Biochemist: The target is the valyl-tRNA synthetase modifier: MKKLLPLAFLLTASFVTHSADTNDKHCRDVNKLAENVMLFRQEGVSVVRQMEMIESIKPSRDFKRLMEMMVEEAYKEPKFGSEEYKAEAITEFANNWYIQCKQANRNK

The starting binder is a nanobody: QWQLVESGGGLVQAGGSLRLSCTASGFAVSEVHNGWYRQTAGNEREWVAFITAISLTNYADSVKGRFTISRDNAKNTVYLQMNSLKPEDTAVYYCAAINLVGPRLYRYWGQGTPVTVSS

Structure prediction before any mutation:
Amino acid sequence: MKKLLPLAFLLTASFVTHSADTNDKHCRDVNKLAENVMLFRQEGVSVVRQMEMIESIKPSRDFKRLMEMMVEEAYKEPKFGSEEYKAEAITEFANNWYIQCKQANRNK
Amino acid sequence: QWQLVESGGGLVQAGGSLRLSCTASGFAVSEVHNGWYRQTAGNEREWVAFITAISLTNYADSVKGRFTISRDNAKNTVYLQMNSLKPEDTAVYYCAAINLVGPRLYRYWGQGTPVTVSS
Repeated sequence: MKKLLPLAFLLTASFVTHSADTNDKHCRDVNKLAENVMLFRQEGVSVVRQMEMIESIKPSRDFKRLMEMMVEEAYKEPKFGSEEYKAEAITEFANNWYIQCKQANRNK
Repeated sequence: QWQLVESGGGLVQAGGSLRLSCTASGFAVSEVHNGWYRQTAGNEREWVAFITAISLTNYADSVKGRFTISRDNAKNTVYLQMNSLKPEDTAVYYCAAINLVGPRLYRYWGQGTPVTVSS
């Protein structure tokens, strides 16, 4: 006897859709930030200048910590001389941060 | 056709100001990373200021506090406001656009605008 769908099922599907969209947008923003951080690294901006930039945008405490970790990780990579290696470093760094962001949000 | 056209260079006394403009055609300045570089005779181009596609800015130590990069998306133009100019700022100034397409970085340059700061 399949006469009624439970109302709770429809509400649950709505909540899942909203949560997934919000997390993906956040991780796309993290991806763009990581691209910018590694671009600055590859163009020769100093680590101190990037940390000052973080302060100037007045991030939340948690987002500040994330940005500081991201900058620290970017400066573990060498500064490359060729445009091809620079582009690869930027793209791989940004992709890795996106993937880690998606994984961290899935595990919450 | 991607083009960048600089203007606003010239001769100025030390302590003076200039505003450089870089107008783009063929792409939107809001979709790429933009920067100003400068070059003196016998030296490599050095970066001066950046504004990224998400409007993050950074400056070389030698110009921080004196120069300001900005962008007007409606005019498709990037600006460099140069204040408190010194003779050491004498150079040819280039604007650049940096576009990342997959594994490739494309860097486009303007023709350059000379700036001379006399003492």

Where do they meet?

Structural biologist: On a mostly helical target surface, including Asn36, Phe40, Glu43, Met53 and Glu83, plus Val45 in a loop. Numbering is sequential along each chain, without an antibody scheme. All structures and binding effects here, however plausible, are computed rather than measured.

Biochemist: How does L56Q, in CDR2, fare against the starting design?

Structural biologist: It is predicted to fare worse. Leu56 rests against the target's Asn36, Phe40 and Met53. Glutamine yields no reliable pose, perhaps because its amide suits this largely nonpolar patch poorly.

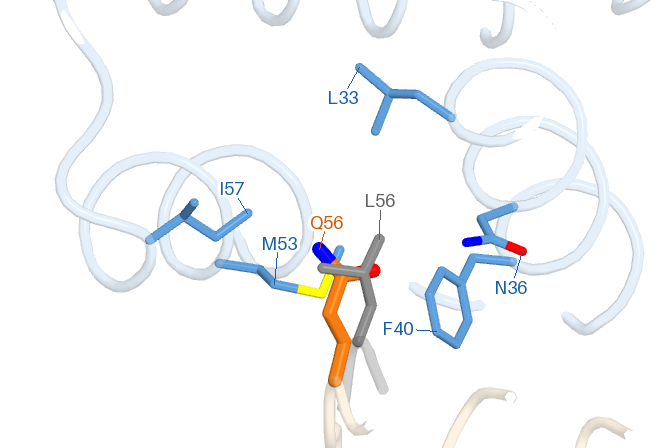
L56Q, with the old side chain gray, the new one orange, and target residues including Asn36, Phe40 and Met53 blue. Only one of the repeated predictions is pictured each time, with dashes for its possible hydrogen bonds; the discussion ignores those that don't recur across predictions.

Biochemist: Does L100F, in CDR3, improve binding?

Structural biologist: No, predicted binding is on a par. Leu100 touches the target's Glu35, Ala87 and Ile90. Phenylalanine keeps all but Ala87, and binder Gly102 loses its backbone hydrogen bond to target Thr91. Leucine stays.

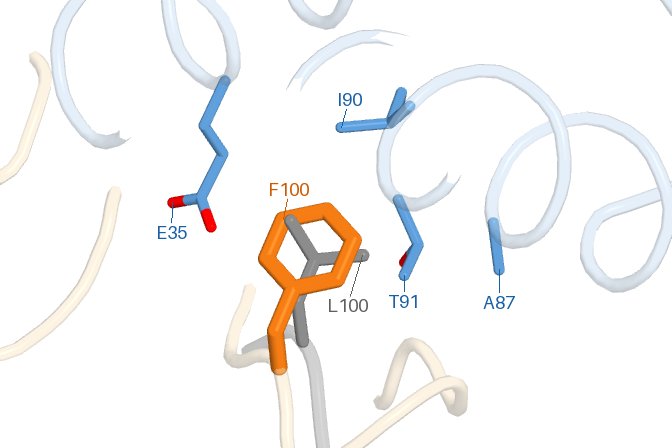
L100F beside target Glu35, Ala87, Ile90 and Thr91.

Biochemist: Consider N58D, in CDR2. Does it raise, lower or preserve binding?

Structural biologist: It lowers predicted binding sharply. Asn58 lies against the target's Phe40 and Val45, and the aspartate variant cannot be placed with confidence. Burying a charge against those nonpolar groups is probably costly.

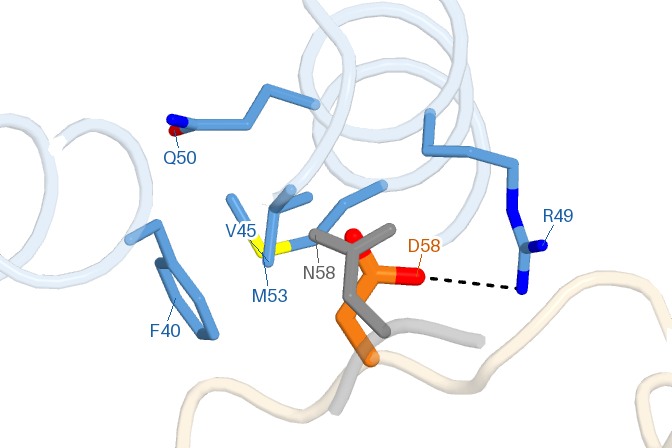
N58D with target Phe40, Val45 and Met53.

Biochemist: Is the neighbouring replacement Y59Q likely to strengthen binding?

Structural biologist: No, it is probably neutral. Either side chain only grazes the target's Arg49, so little seems at stake. Tyrosine stays.

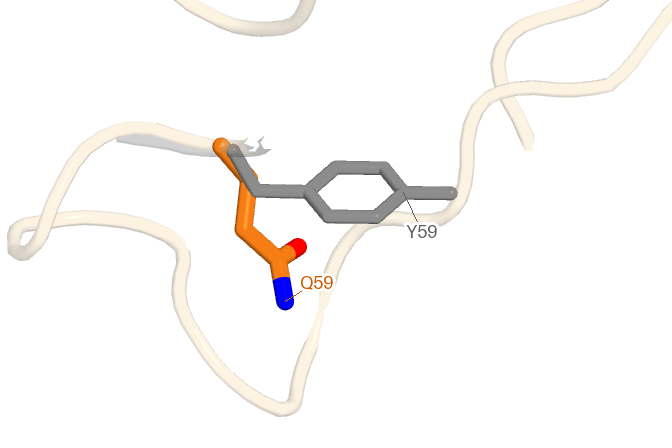
Y59Q, with no target residue near enough to draw.

Biochemist: How does F50H, also in CDR2, fare?

Structural biologist: Far worse, by prediction. Phe50 sits against the target's Phe40, Glu43 and Val45, while histidine gives no dependable pose. Its smaller, more polar ring probably cannot supply the same hydrophobic packing.

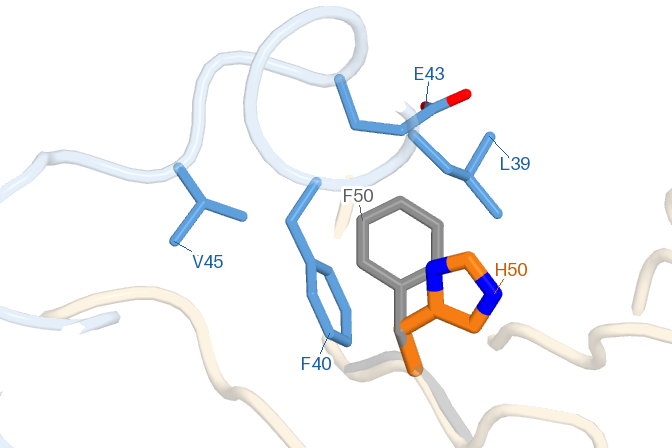
F50H among target Leu39, Phe40, Glu43 and Val45.

Biochemist: Does L56V improve on the running best?

Structural biologist: No, predicted binding declines, and the pose becomes uncertain. Valine is nonpolar but shorter, so it may not span the target's Asn36, Phe40 and Met53 as leucine does.

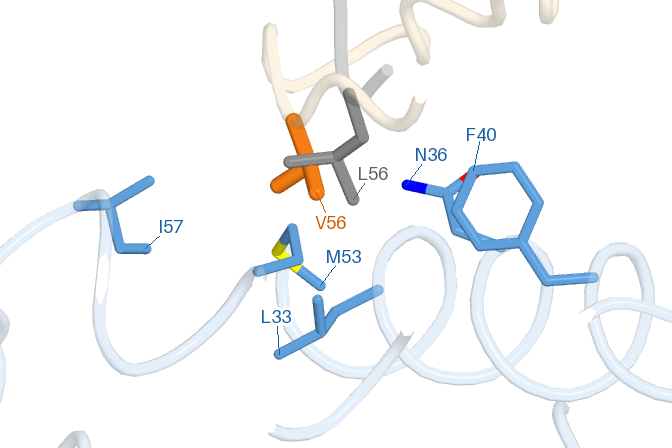
L56V near target Asn36, Phe40 and Met53.

Biochemist: Consider P103G, in CDR3. What happens to binding?

Structural biologist: It is predicted to rise, making this the running best. Proline skims the target's Ala87, and glycine skims Ala87 and Thr91. Binder Ile98 loses contact with target Leu39, and binder Gly102 loses its hydrogen bond to Thr91. These contacts do not explain the gain, though glycine might relieve loop strain.

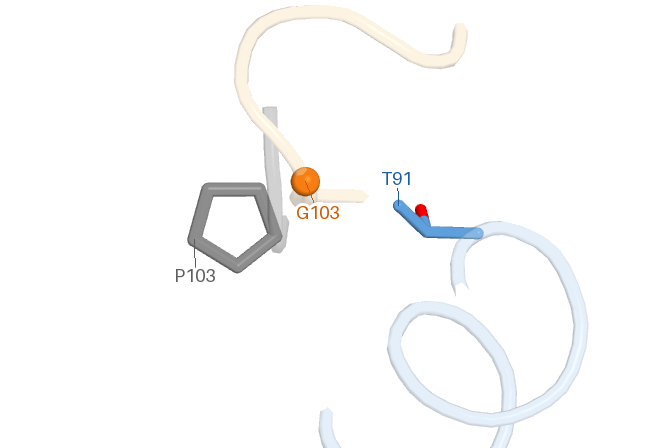
P103G beside target Thr91.

Biochemist: With Gly103 carried forward, is R107K, in CDR3, likely to strengthen binding?

Structural biologist: No, it is expected to weaken it. Both residues form salt bridges with the target's Glu43 and Glu83, near its like-charged Lys86, and lysine also presses against Glu83. Since the bridges survive, the cause is unclear; arginine's broader guanidinium group may engage both acids better.

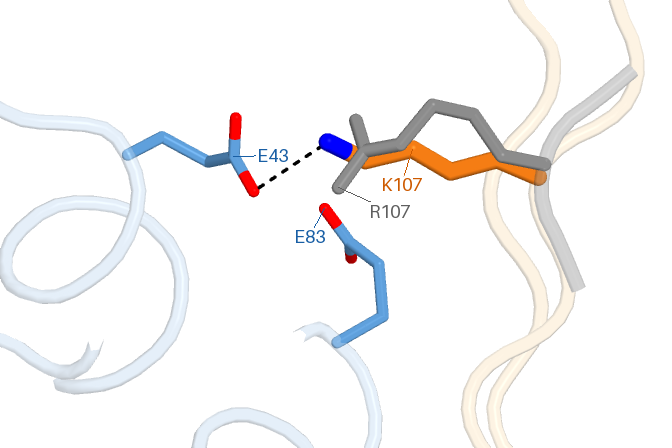
R107K with target Glu43 and Glu83.

Biochemist: How does T52N, in CDR2, compare with the running best?

Structural biologist: It fares worse in the predictions. Thr52 hydrogen-bonds to the target's Asn36 and nestles against it and Phe40. Asparagine leaves the pose unresolved; it can hydrogen-bond too, but may miss threonine's compact shape and methyl group.

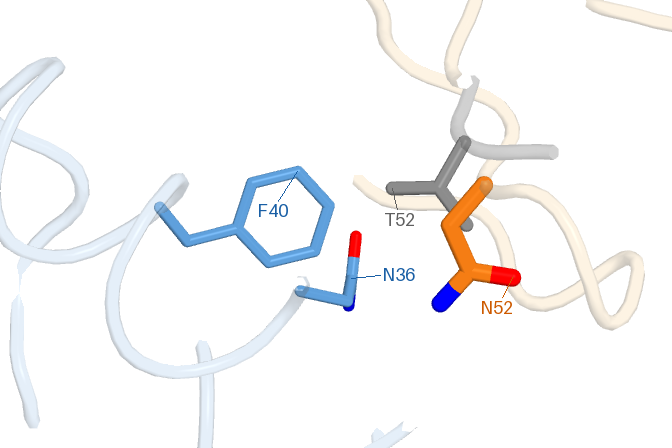
T52N beside target Asn36 and Phe40.

Biochemist: Does the L56W version bind better?

Structural biologist: No, computed binding declines. Tryptophan keeps the target's Met53 but trades Asn36 and Phe40 for Leu33 and Met67. Binder Ile54 gains target Lys32, and binder Tyr59 gains a backbone hydrogen bond to target Arg49, while binder Asn58 loses target Val45. The bulky ring seems to shift CDR2 into a poorer fit.

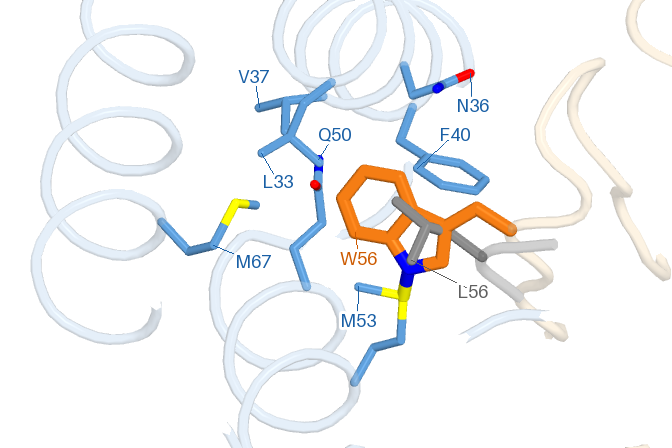
L56W among target Leu33, Phe40, Met53 and Met67.

Biochemist: Take I54V, in CDR2. Does this step raise, lower or preserve binding?

Structural biologist: It lowers modelled binding. Ile54 leans on the target's Asn36, whereas valine holds no lasting contact. The extra carbon apparently provides the necessary reach.

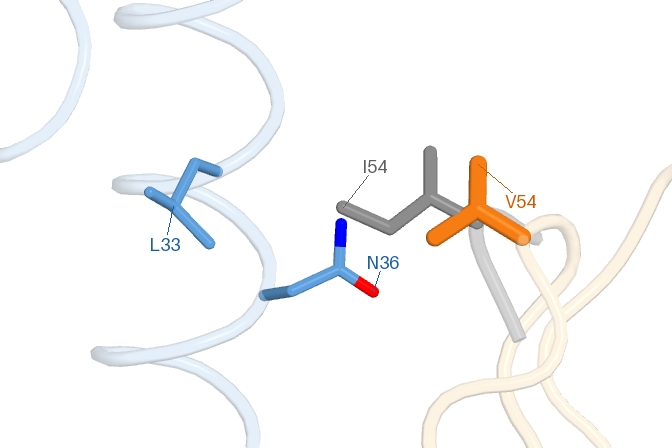
I54V near target Leu33 and Asn36.

Biochemist: Is R107S likely to strengthen binding?

Structural biologist: No, it is predicted to weaken it greatly, leaving no trustworthy pose. Short, neutral serine cannot replace arginine's salt bridges to the target's Glu43 and Glu83. Lysine's milder loss suggests that positive charge and reach matter here.

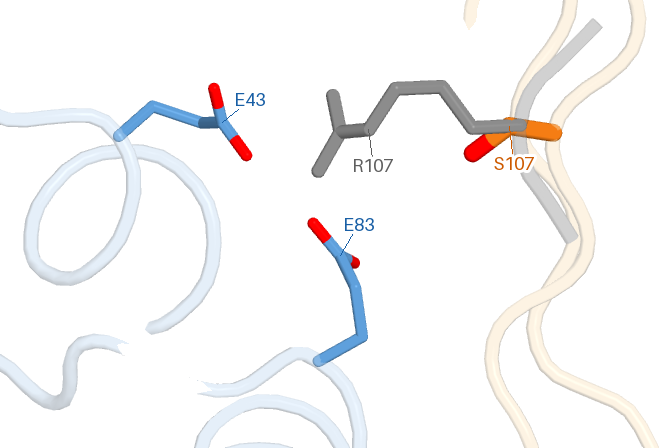
R107S with target Glu43 and Glu83.

Biochemist: How does A53D, in CDR2, fare?

Structural biologist: Far better, by prediction, and it becomes the running best. Ala53 has no stable target contact. Aspartate meets the target's Lys32 in a salt bridge and hydrogen-bonds to its Asn36, while binder Ile54 also reaches Lys32. These gains presumably outweigh repulsion from the target's nearby Glu35.

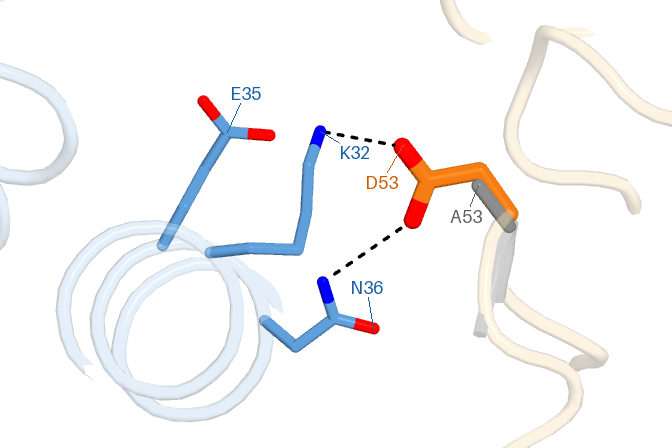
A53D beside target Lys32, Glu35 and Asn36.

Biochemist: Does adding N58V to A53D/P103G improve binding?

Structural biologist: Yes, predicted binding improves, and the replacement is kept. Valine retains asparagine's contacts with the target's Phe40 and Val45 and adds Met53, while binder Ile54 gains target Leu33. Together with the aspartate result, this suggests the patch prefers a nonpolar partner.

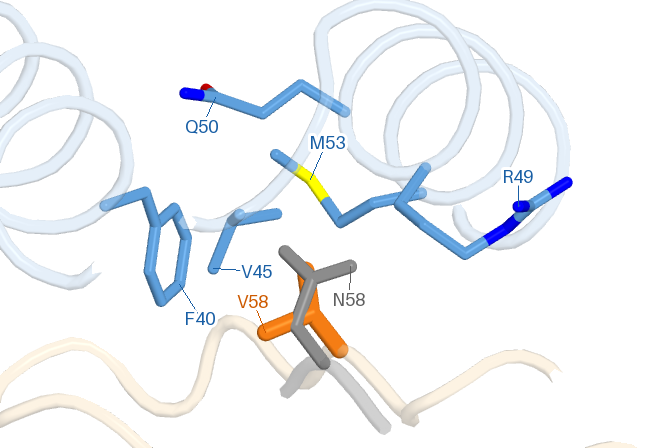
N58V with target Phe40, Val45 and Met53.

Biochemist: Consider Y59F. Does binding rise, fall or hold?

Structural biologist: It is predicted to hold. Both rings merely brush the target's Arg49, so the hydroxyl appears dispensable. The running best keeps tyrosine.

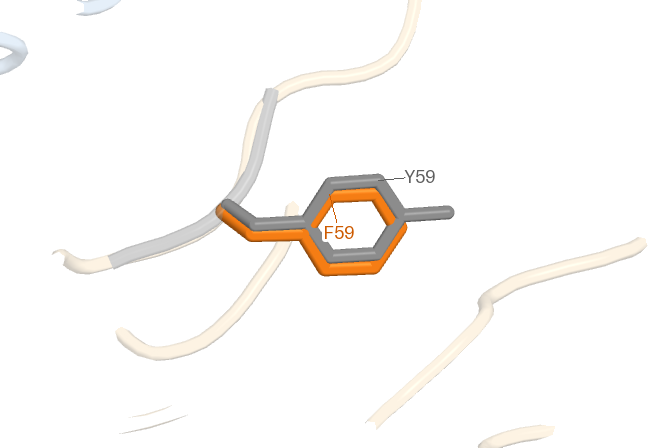
Y59F, with no target residue close enough to show.

Biochemist: Is T52R likely to strengthen binding?

Structural biologist: No, expected binding is much weaker. Arginine still touches the target's Asn36 but loses threonine's hydrogen bond to it and the Phe40 contact. Binder His33 now touches and hydrogen-bonds to Asn36, but binder Asp53 parts from target Lys32 and Glu35, losing its salt bridge. As with asparagine, a larger side chain seems to fit poorly.

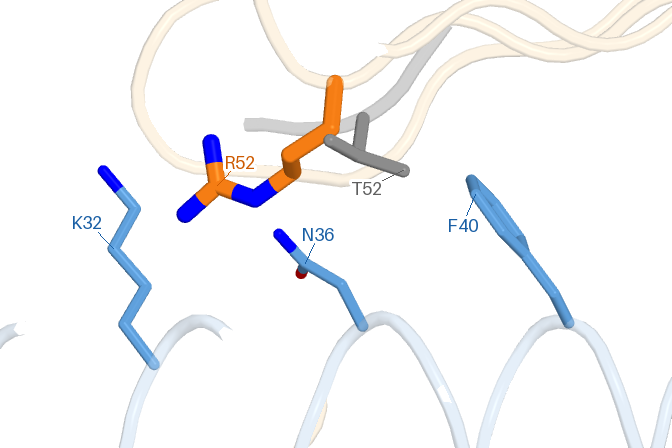
T52R near target Lys32, Asn36 and Phe40.

Biochemist: Which design ranks best overall?

Structural biologist: A53D/N58V/P103G, predicted to bind far better than the start: QWQLVESGGGLVQAGGSLRLSCTASGFAVSEVHNGWYRQTAGNEREWVAFITDISLTVYADSVKGRFTISRDNAKNTVYLQMNSLKPEDTAVYYCAAINLVGGRLYRYWGQGTPVTVSS

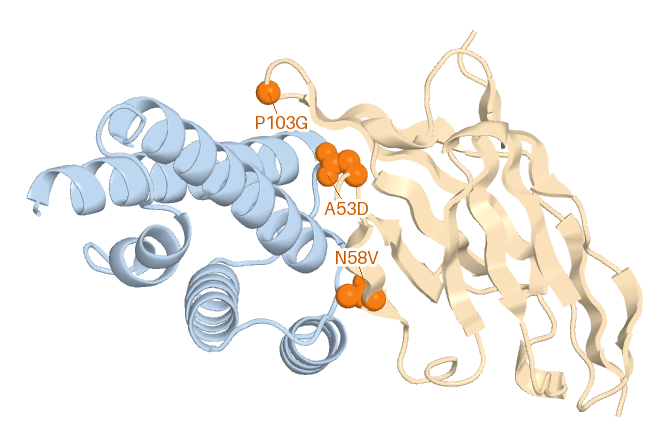
The final complex, with the target pale blue, the binder pale orange and the A53D/N58V/P103G replacements as orange spheres.

Biochemist: What does this target want from a binder?

Structural biologist: The predictions favor well-fitted nonpolar side chains over the target's Phe40, Val45 and Met53, supplied by the binder's Phe50, Leu56 and Val58. Around target Asn36, they favor the binder's compact, hydrogen-bonding Thr52 and the reach of its Ile54. Complementary charges flank this core: binder Asp53 pairs with target Lys32, and binder Arg107 with target Glu43 and Glu83. Elsewhere in the binder, glycine is preferred to proline at 103 for uncertain reasons, while 59 and 100 tolerate the replacements tried.

They argue against histidine at binder position 50, larger residues at 52, a shorter one at 54, polar, shorter or bulkier ones at 56, negative charge at 58, and giving up arginine at 107.